# Mutations in a nanobody modelled against a GST N-terminal domain-containing protein

The target was a GST N-terminal domain-containing protein from Rhodobacterales; the sequence used may represent one domain. Its site combined largely hydrophobic helical surfaces with neighbouring loops.

Target sequence: MMILYHAPYSRSSTMVTLLHELDAIDAVTIQPVTIQRPGNADTKRDSRNPHPEGKVPFLTAGDDTVRERAAIVIYLCQCFPQAGLGRNFGDPDYGRFLSWLCYYQGVVEPVLVAKFTQMENDALKSSFGNFSEMSRNISEGLADKDYLLGQISAADILMASPFMFFPDFCPDDAKIKAWVRRLSERPSFAKTAQYDKELMSPHH

Starting nanobody (VHH, 116 residues): QLQLVESGGGLVQAGGSMRLSCAASGTIEYFLVGWHRQAPGKQRELVAKILGTSTSYDDSVKGRFTISRDNTKNTVYLQMNSLKVEDTAVYYCAAKDFFDYGREYWGQGTQVTVSS

Modelled complex:
Amino acid sequence: MMILYHAPYSRSSTMVTLLHELDAIDAVTIQPVTIQRPGNADTKRDSRNPHPEGKVPFLTAGDDTVRERAAIVIYLCQCFPQAGLGRNFGDPDYGRFLSWLCYYQGVVEPVLVAKFTQMENDALKSSFGNFSEMSRNISEGLADKDYLLGQISAADILMASPFMFFPDFCPDDAKIKAWVRRLSERPSFAKTAQYDKELMSPHH
Amino acid sequence: QLQLVESGGGLVQAGGSMRLSCAASGTIEYFLVGWHRQAPGKQRELVAKILGTSTSYDDSVKGRFTISRDNTKNTVYLQMNSLKVEDTAVYYCAAKDFFDYGREYWGQGTQVTVSS
Repeated sequence: MMILYHAPYSRSSTMVTLLHELDAIDAVTIQPVTIQRPGNADTKRDSRNPHPEGKVPFLTAGDDTVRERAAIVIYLCQCFPQAGLGRNFGDPDYGRFLSWLCYYQGVVEPVLVAKFTQMENDALKSSFGNFSEMSRNISEGLADKDYLLGQISAADILMASPFMFFPDFCPDDAKIKAWVRRLSERPSFAKTAQYDKELMSPHH
Repeated sequence: QLQLVESGGGLVQAGGSMRLSCAASGTIEYFLVGWHRQAPGKQRELVAKILGTSTSYDDSVKGRFTISRDNTKNTVYLQMNSLKVEDTAVYYCAAKDFFDYGREYWGQGTQVTVSS
């Protein structure tokens, strides 16, 4: 039995979208939890959330656990290969698939945080690059393709997610904008948005 | 739950100045905060926004309005100079959490009336 621990309007929302794209929404139990958010006075940790730091997303599969969005993406794509959103060892673009997922987790996320917080120094730039370099890498990675690997994959879903949910950080690049728009029109994102809206609609 | 309260509105003569305040009930350091306005019979429009130290303005107010932030007071300001009758509107503060795709929070608004 697999359980995805999820909070509405959070980075775990992208995992709910991935489950829709994998046609696996009914095969994975989604357990809503509350999380501590920056800027809120709520300091109480939800005891239902088994994440060691009280964060989301978190996935349990029997005795196994998976944290970090890129790892969860890889894990779920292996569990539900029929949708063709993952790549496996031996596939011609397997290395590029893994690289984009790790690029998101290890480069895109830090670069966006640094941009948001206006942090800039030589160590950060040397280690992660900056927003301009990130934008160029994504644009060049797209080239003249509709998706990062040509056909849609989970790499697109993860890589584009911050630009769909926080449009102010979408690079001012025509290829990237078209790519983000193309992904945002997929029904999975609307289904996720509706689900999160329902979770936030308390009965008063 | 984050609450936003606008203040500082009122009546001002054209050419005058006014400063609006948006006080938050908690830290807003990591929020995208914007000032919006809605004139009678018109749609609500974004006037200025601030994210960290990065600011952006609608063309109609560039050079006249300045958005700023004081994180120690959890307050965002809109300094409005060289006010015009066309600036007459209800001004709203809105905040959105970047890190958690947070919900958008709105204040109730403050009226600014610019007389000729």

All structures and outcomes described here were computed, and none was measured. Residues were numbered sequentially along each chain, without an antibody scheme. Every mutation was made in the nanobody, and each design was compared with the baseline, the best design up to that point.

## Lys96Arg + Asp97Trp

Once Lys96Arg + Asp97Trp was in the sequence, predicted affinity was higher. In CDR3, Arg96 lay against target Phe166 as lysine had, while Trp97 packed on target Pro38, which aspartate had only grazed. The pose shifted: binder Leu2 gained a backbone hydrogen bond with target Gly39, and some packing on target phenylalanines was lost. Aromatic rings stack well on proline, but neither mutation could be credited alone. Both were carried forward.

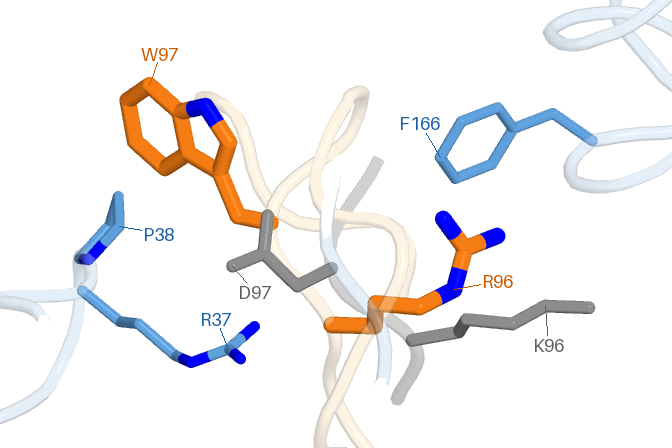
Lys96Arg + Asp97Trp near target Arg37, Pro38 and Phe166, with old side chains gray, new ones orange and target residues blue. Only one of the repeated predictions is pictured each time, with dashes for its possible hydrogen bonds; the text counts only contacts that most of the models share.

## Phe99Leu

Swapped into the baseline, Phe99Leu impaired predicted binding. Phe99 of CDR3 had contacted target Glu109, Leu112, Val113, Pro162, Phe166 and Phe169, a mostly hydrophobic pocket. Leucine reached only Leu112, Val113 and Phe169 of that pocket, suggesting that it was too small to fill it.

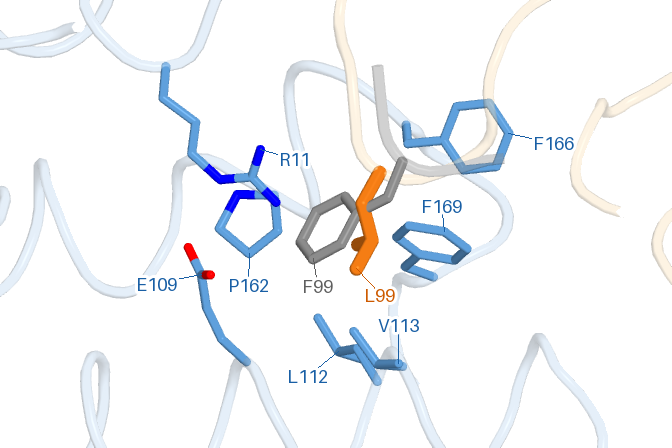
Phe99Leu among target Glu109, Leu112, Val113, Pro162, Phe166 and Phe169.

## Gly52Arg

Gly52Arg amounted to a large upgrade in modelled binding. Glycine in CDR2 had scarcely reached target Gln118, whereas arginine packed along target Thr117 and Gln118 and hydrogen-bonded to the Thr117 backbone. A long hydrogen-bond donor probably suited this helix end, where backbone carbonyls are often exposed. Arg52 joined the baseline.

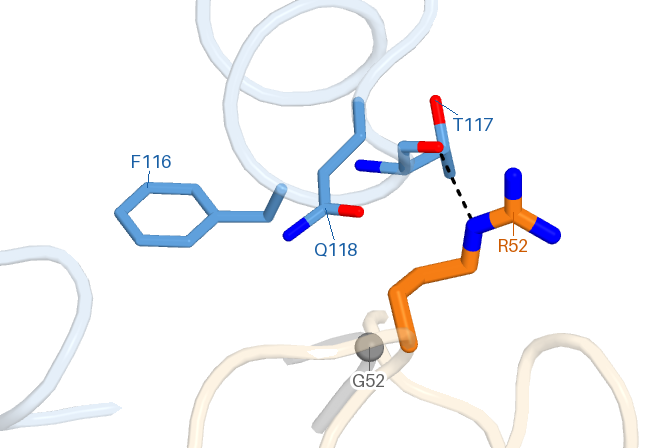
Gly52Arg beside target Phe116, Thr117 and Gln118.

## Arg96His

When Arg96His was tried, computed binding dropped sharply. Histidine still touched target Phe166, but binder Phe99 lost target Pro162 and Phe166, and binder Leu2 lost its hydrogen bond to target Gly39. Although other contacts formed, arginine may have been better at holding CDR3 in position.

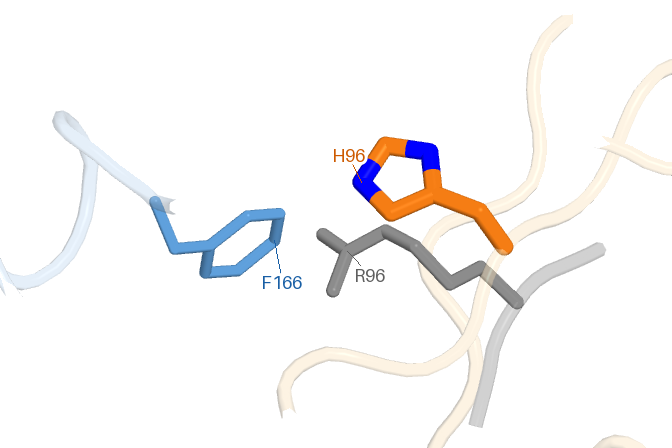
Arg96His beside target Phe166.

## Thr53Ser

The Thr53Ser mutant was predicted to be roughly affinity-neutral. Both residues hydrogen-bonded from CDR2 to target Gln118, suggesting that threonine's methyl group added little. The baseline kept Thr53.

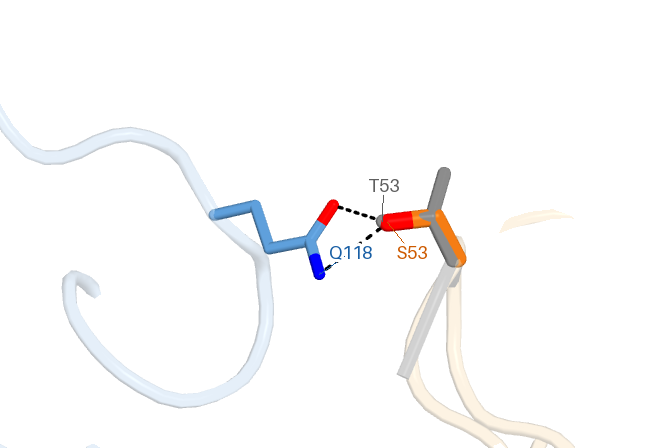
Thr53Ser beside target Gln118.

## Phe99Leu + Arg103Tyr

With Phe99Leu + Arg103Tyr in place, predicted affinity was far lower. Leu99 retained only target Val113 in the pocket. Arg103 had rested on target Arg37, whereas tyrosine merely brushed target Tyr9 and Met200. Binder Tyr105 lost its hydrogen bond to target Pro38, although binder Tyr101 gained one with target Tyr9. Since Phe99Leu alone had cost less, Arg103Tyr probably added to the penalty.

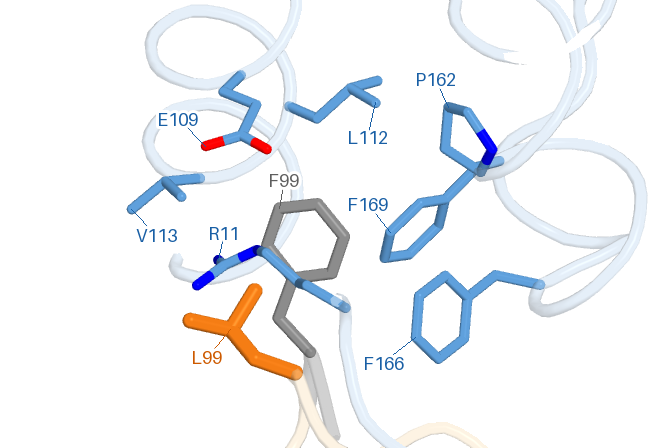
Phe99Leu near target Leu112, Val113, Pro162, Phe166 and Phe169.

## Tyr30Leu + Trp97Tyr

Introduced into the baseline, Tyr30Leu + Trp97Tyr weakened modelled binding. In CDR1, Leu30 kept tyrosine's contact with target Thr117 but lost target Met119. Tyr97 still lay on target Pro38, with a smaller ring system than tryptophan. Either reduction in surface could have been responsible.

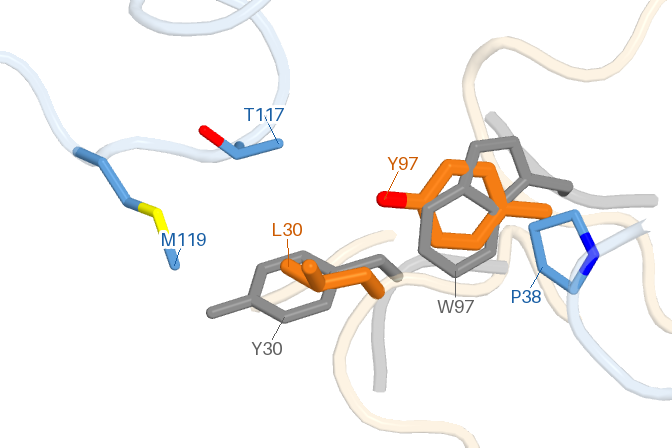
Tyr30Leu + Trp97Tyr with target Pro38, Thr117 and Met119.

## Phe98Asp + Tyr101Arg

Phe98Asp + Tyr101Arg represented a large downgrade in predicted binding. In CDR3, Phe98 had covered target Val113 and Thr117, and Tyr101 had sat among target Tyr9, Ser10, Arg11, Phe165 and Phe166. The mutant could not be placed reliably, so its contacts were unknown. Charged groups were plausibly ill suited to the nonpolar parts of these surfaces.

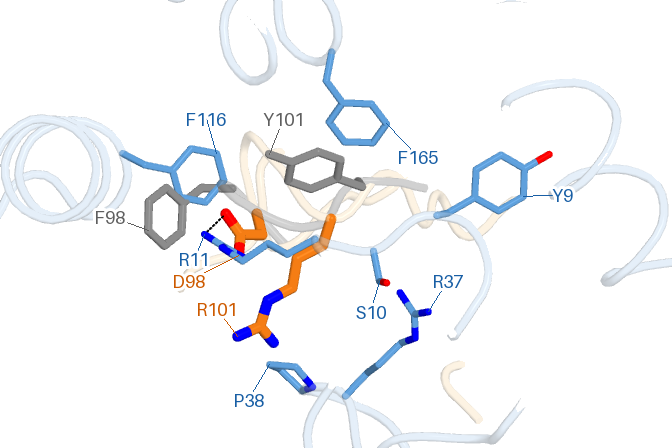
Phe98Asp + Tyr101Arg with target Tyr9, Arg11, Arg37, Phe116 and Phe165.

## Phe99Gly + Tyr101Leu

When Phe99Gly + Tyr101Leu was tried, binding fell steeply in the model. Glycine left no side chain to fill the hydrophobic pocket. Leu101 kept target Arg11 and Phe165 and formed a backbone hydrogen bond with target Tyr9, but lost the rest of tyrosine's packing. New contacts from CDR1 and CDR2 apparently did not make up for the missing rings.

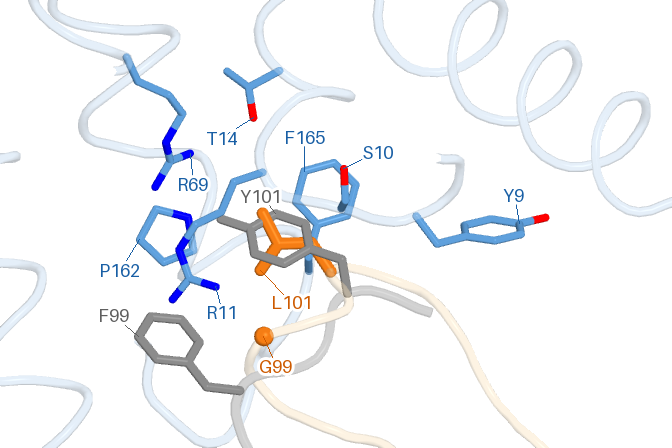
Phe99Gly + Tyr101Leu with target Tyr9, Ser10, Arg11, Pro162 and Phe165.

## Tyr30Phe + Thr53Gln

The Tyr30Phe + Thr53Gln mutant was predicted to be affinity-reducing. Phe30 preserved the packing on target Thr117 and Met119, while Gln53 lost the hydrogen bond to target Gln118. That loss offered the likelier explanation, although the mutations were not tested separately.

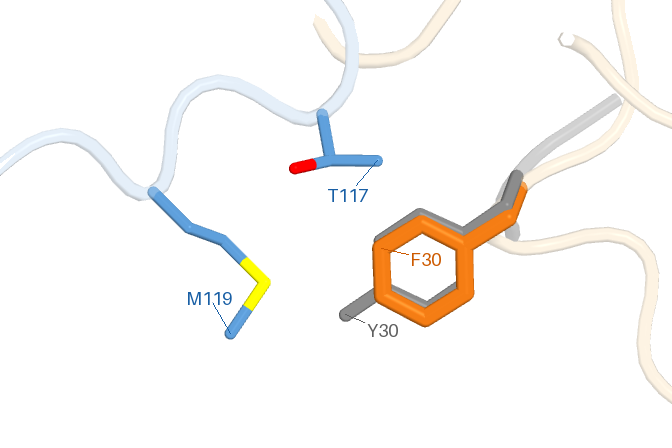
Tyr30Phe beside target Thr117 and Met119.

## Arg52Lys + Gly102Asn

Once Arg52Lys + Gly102Asn was present, expected affinity was lower. Lysine kept the positive charge and the packing on target Thr117 and Gln118, but not the hydrogen bond to the backbone. Asn102 packed against target Tyr9, which glycine had only skimmed, and binder Phe99 lost target Leu112. The missing hydrogen bond may have mattered, but so may the replacement of a flexible glycine in CDR3.

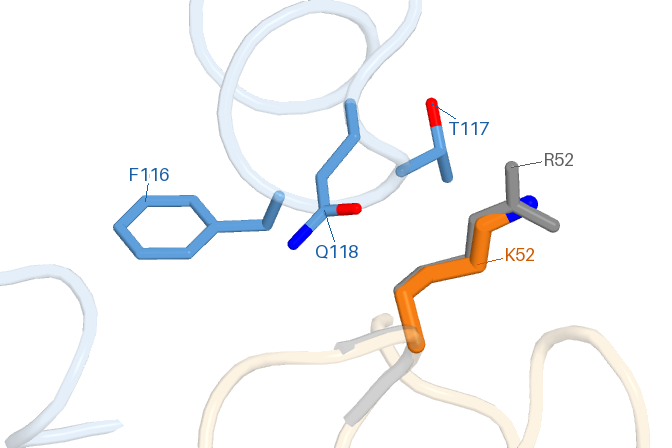
Arg52Lys beside target Phe116, Thr117 and Gln118.

## Trp97Val

Swapped into the baseline, Trp97Val severely impaired predicted binding. Valine still touched target Pro38 and also reached target Phe116. However, binder Leu2 and Thr53 lost their hydrogen bonds to the target, and binder Arg52 no longer packed on target Thr117. The bulky indole may therefore have supported the pose as a whole.

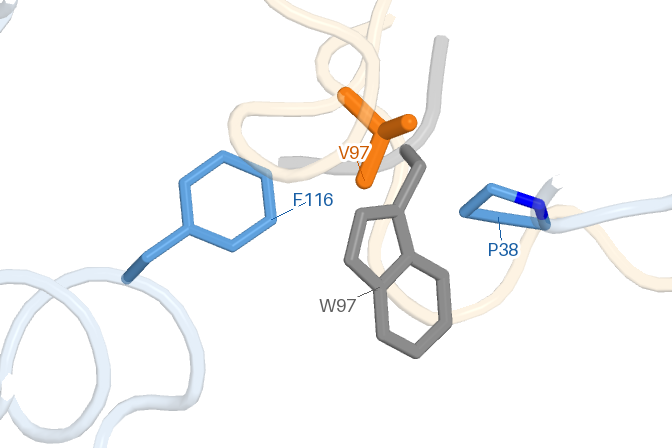
Trp97Val with target Pro38 and Phe116.

## Arg96Leu + Phe99Leu

Arg96Leu + Phe99Leu was a major downgrade in computed binding. Leu96 maintained contact with target Phe166, but Leu99 left the pocket for target Arg11. Several contacts rearranged, and binder Leu2 exchanged its hydrogen bond with target Gly39 for one with target Asn40. The penalty exceeded that of Phe99Leu alone, consistent with a positioning role for Arg96.

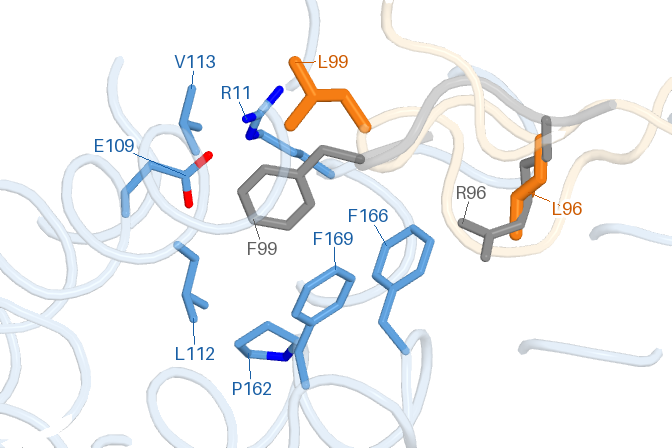
Arg96Leu + Phe99Leu with target Arg11, Val113, Pro162, Phe166 and Phe169.

## Tyr30Phe + Arg52Phe

When Tyr30Phe + Arg52Phe was tried, modelled binding dropped greatly. Phe30 lost target Met119 this time. Phe52 spread over target Phe116, Thr117 and Gln118, but its ring could not donate arginine's hydrogen bond. As with lysine, packing alone seemed insufficient at position 52, though both results involved a second mutation.

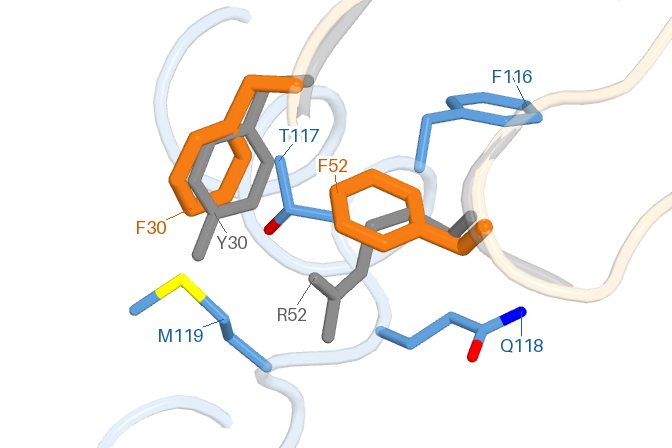
Tyr30Phe + Arg52Phe with target Phe116, Thr117, Gln118 and Met119.

## Trp97Gln

The Trp97Gln mutant was predicted to be strongly affinity-reducing. No dependable pose emerged, so new contacts could not explain the result. A flexible polar side chain was presumably a poor substitute for the broad ring that had covered target Pro38.

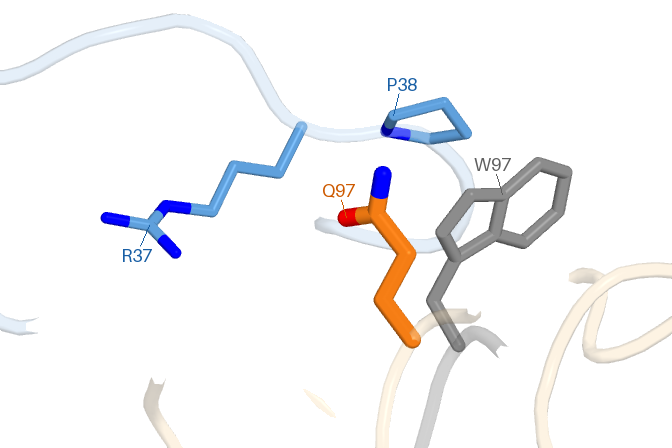
Trp97Gln with target Arg37 and Pro38.

## Phe98Tyr + Tyr101Glu

With Phe98Tyr + Tyr101Glu in the sequence, predicted affinity was much lower. The binding mode was too uncertain to assign contacts. Glutamate put a charge where tyrosine had met target Phe165 and Phe166, and Tyr98 added a hydroxyl to a ring that had met target Val113. Either could have disturbed hydrophobic packing.

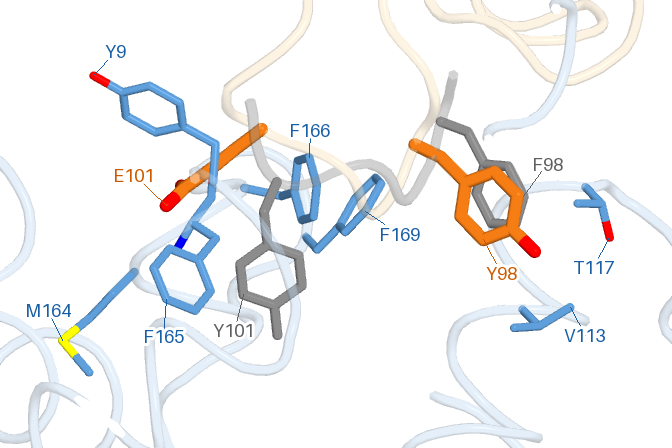
Phe98Tyr + Tyr101Glu with target Tyr9, Val113, Thr117, Phe165 and Phe166.

## Glu104Pro

Introduced into the baseline, Glu104Pro boosted predicted binding. Neither residue made a persistent target contact, and neighbouring binder Arg103 simply moved from target Arg37 to target Tyr9. The contacts did not clearly explain the gain; proline may have stiffened CDR3 in a favourable shape. The mutation was kept.

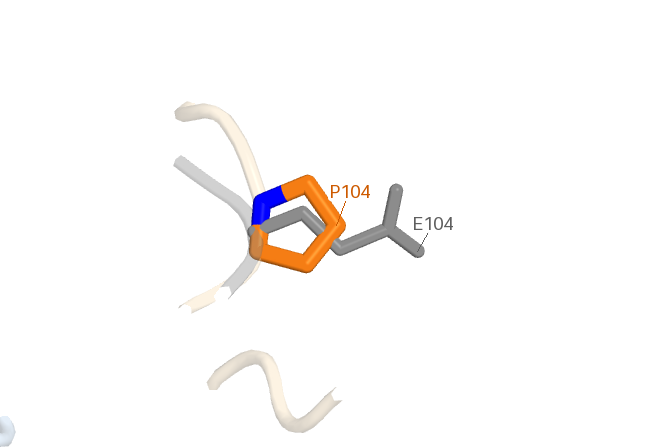
Glu104Pro, with no target residue near enough to be drawn.

## The final design

The best design carried Gly52Arg + Lys96Arg + Asp97Trp + Glu104Pro. It was predicted to bind far better than the starting nanobody, and its interface was modelled with confidence.

Final sequence: QLQLVESGGGLVQAGGSMRLSCAASGTIEYFLVGWHRQAPGKQRELVAKILRTSTSYDDSVKGRFTISRDNTKNTVYLQMNSLKVEDTAVYYCAARWFFDYGRPYWGQGTQVTVSS

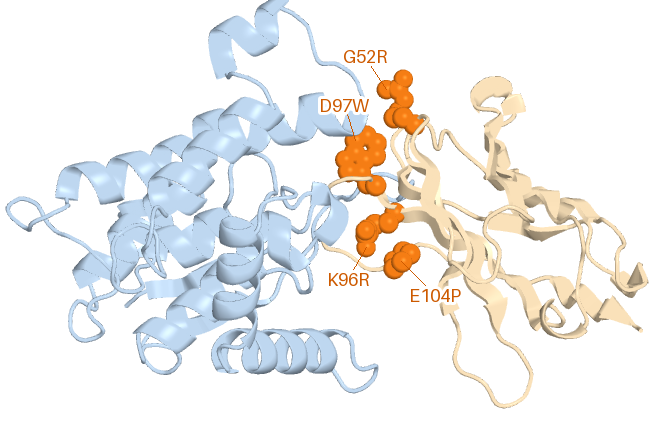
The final complex, with the target pale blue, the binder pale orange and side chains that differ from the start as orange spheres.

## What the target wanted from a binder

The predictions favoured an aromatic CDR3: Phe99 in the pocket around target Val113, Pro162 and Phe169, and Trp97 on target Pro38, with Arg96 against target Phe166. Single mutations supported each choice. Binder Phe98 covered target Val113, Phe116 and Thr117, binder Tyr101 met target Arg11 and Phe165, and binder Tyr30 reached target Met119, although these positions were varied only in pairs. Proline was preferred to glutamate at binder position 104.

Around this core, the predictions favoured hydrogen bonds from binder Arg52 to the target Thr117 backbone and from threonine or serine at position 53 to target Gln118. Salt bridges from binder Lys49 and Asp100 to target Asp168 and Arg37, respectively, appeared in the final model but were never probed.

The predictions argued against smaller side chains at binder positions 97 and 99, histidine at 96 and, less directly, charges at 98 or 101 and loss of the CDR2 hydrogen bonds. Keeping a local contact was often insufficient when contacts elsewhere in the interface gave way.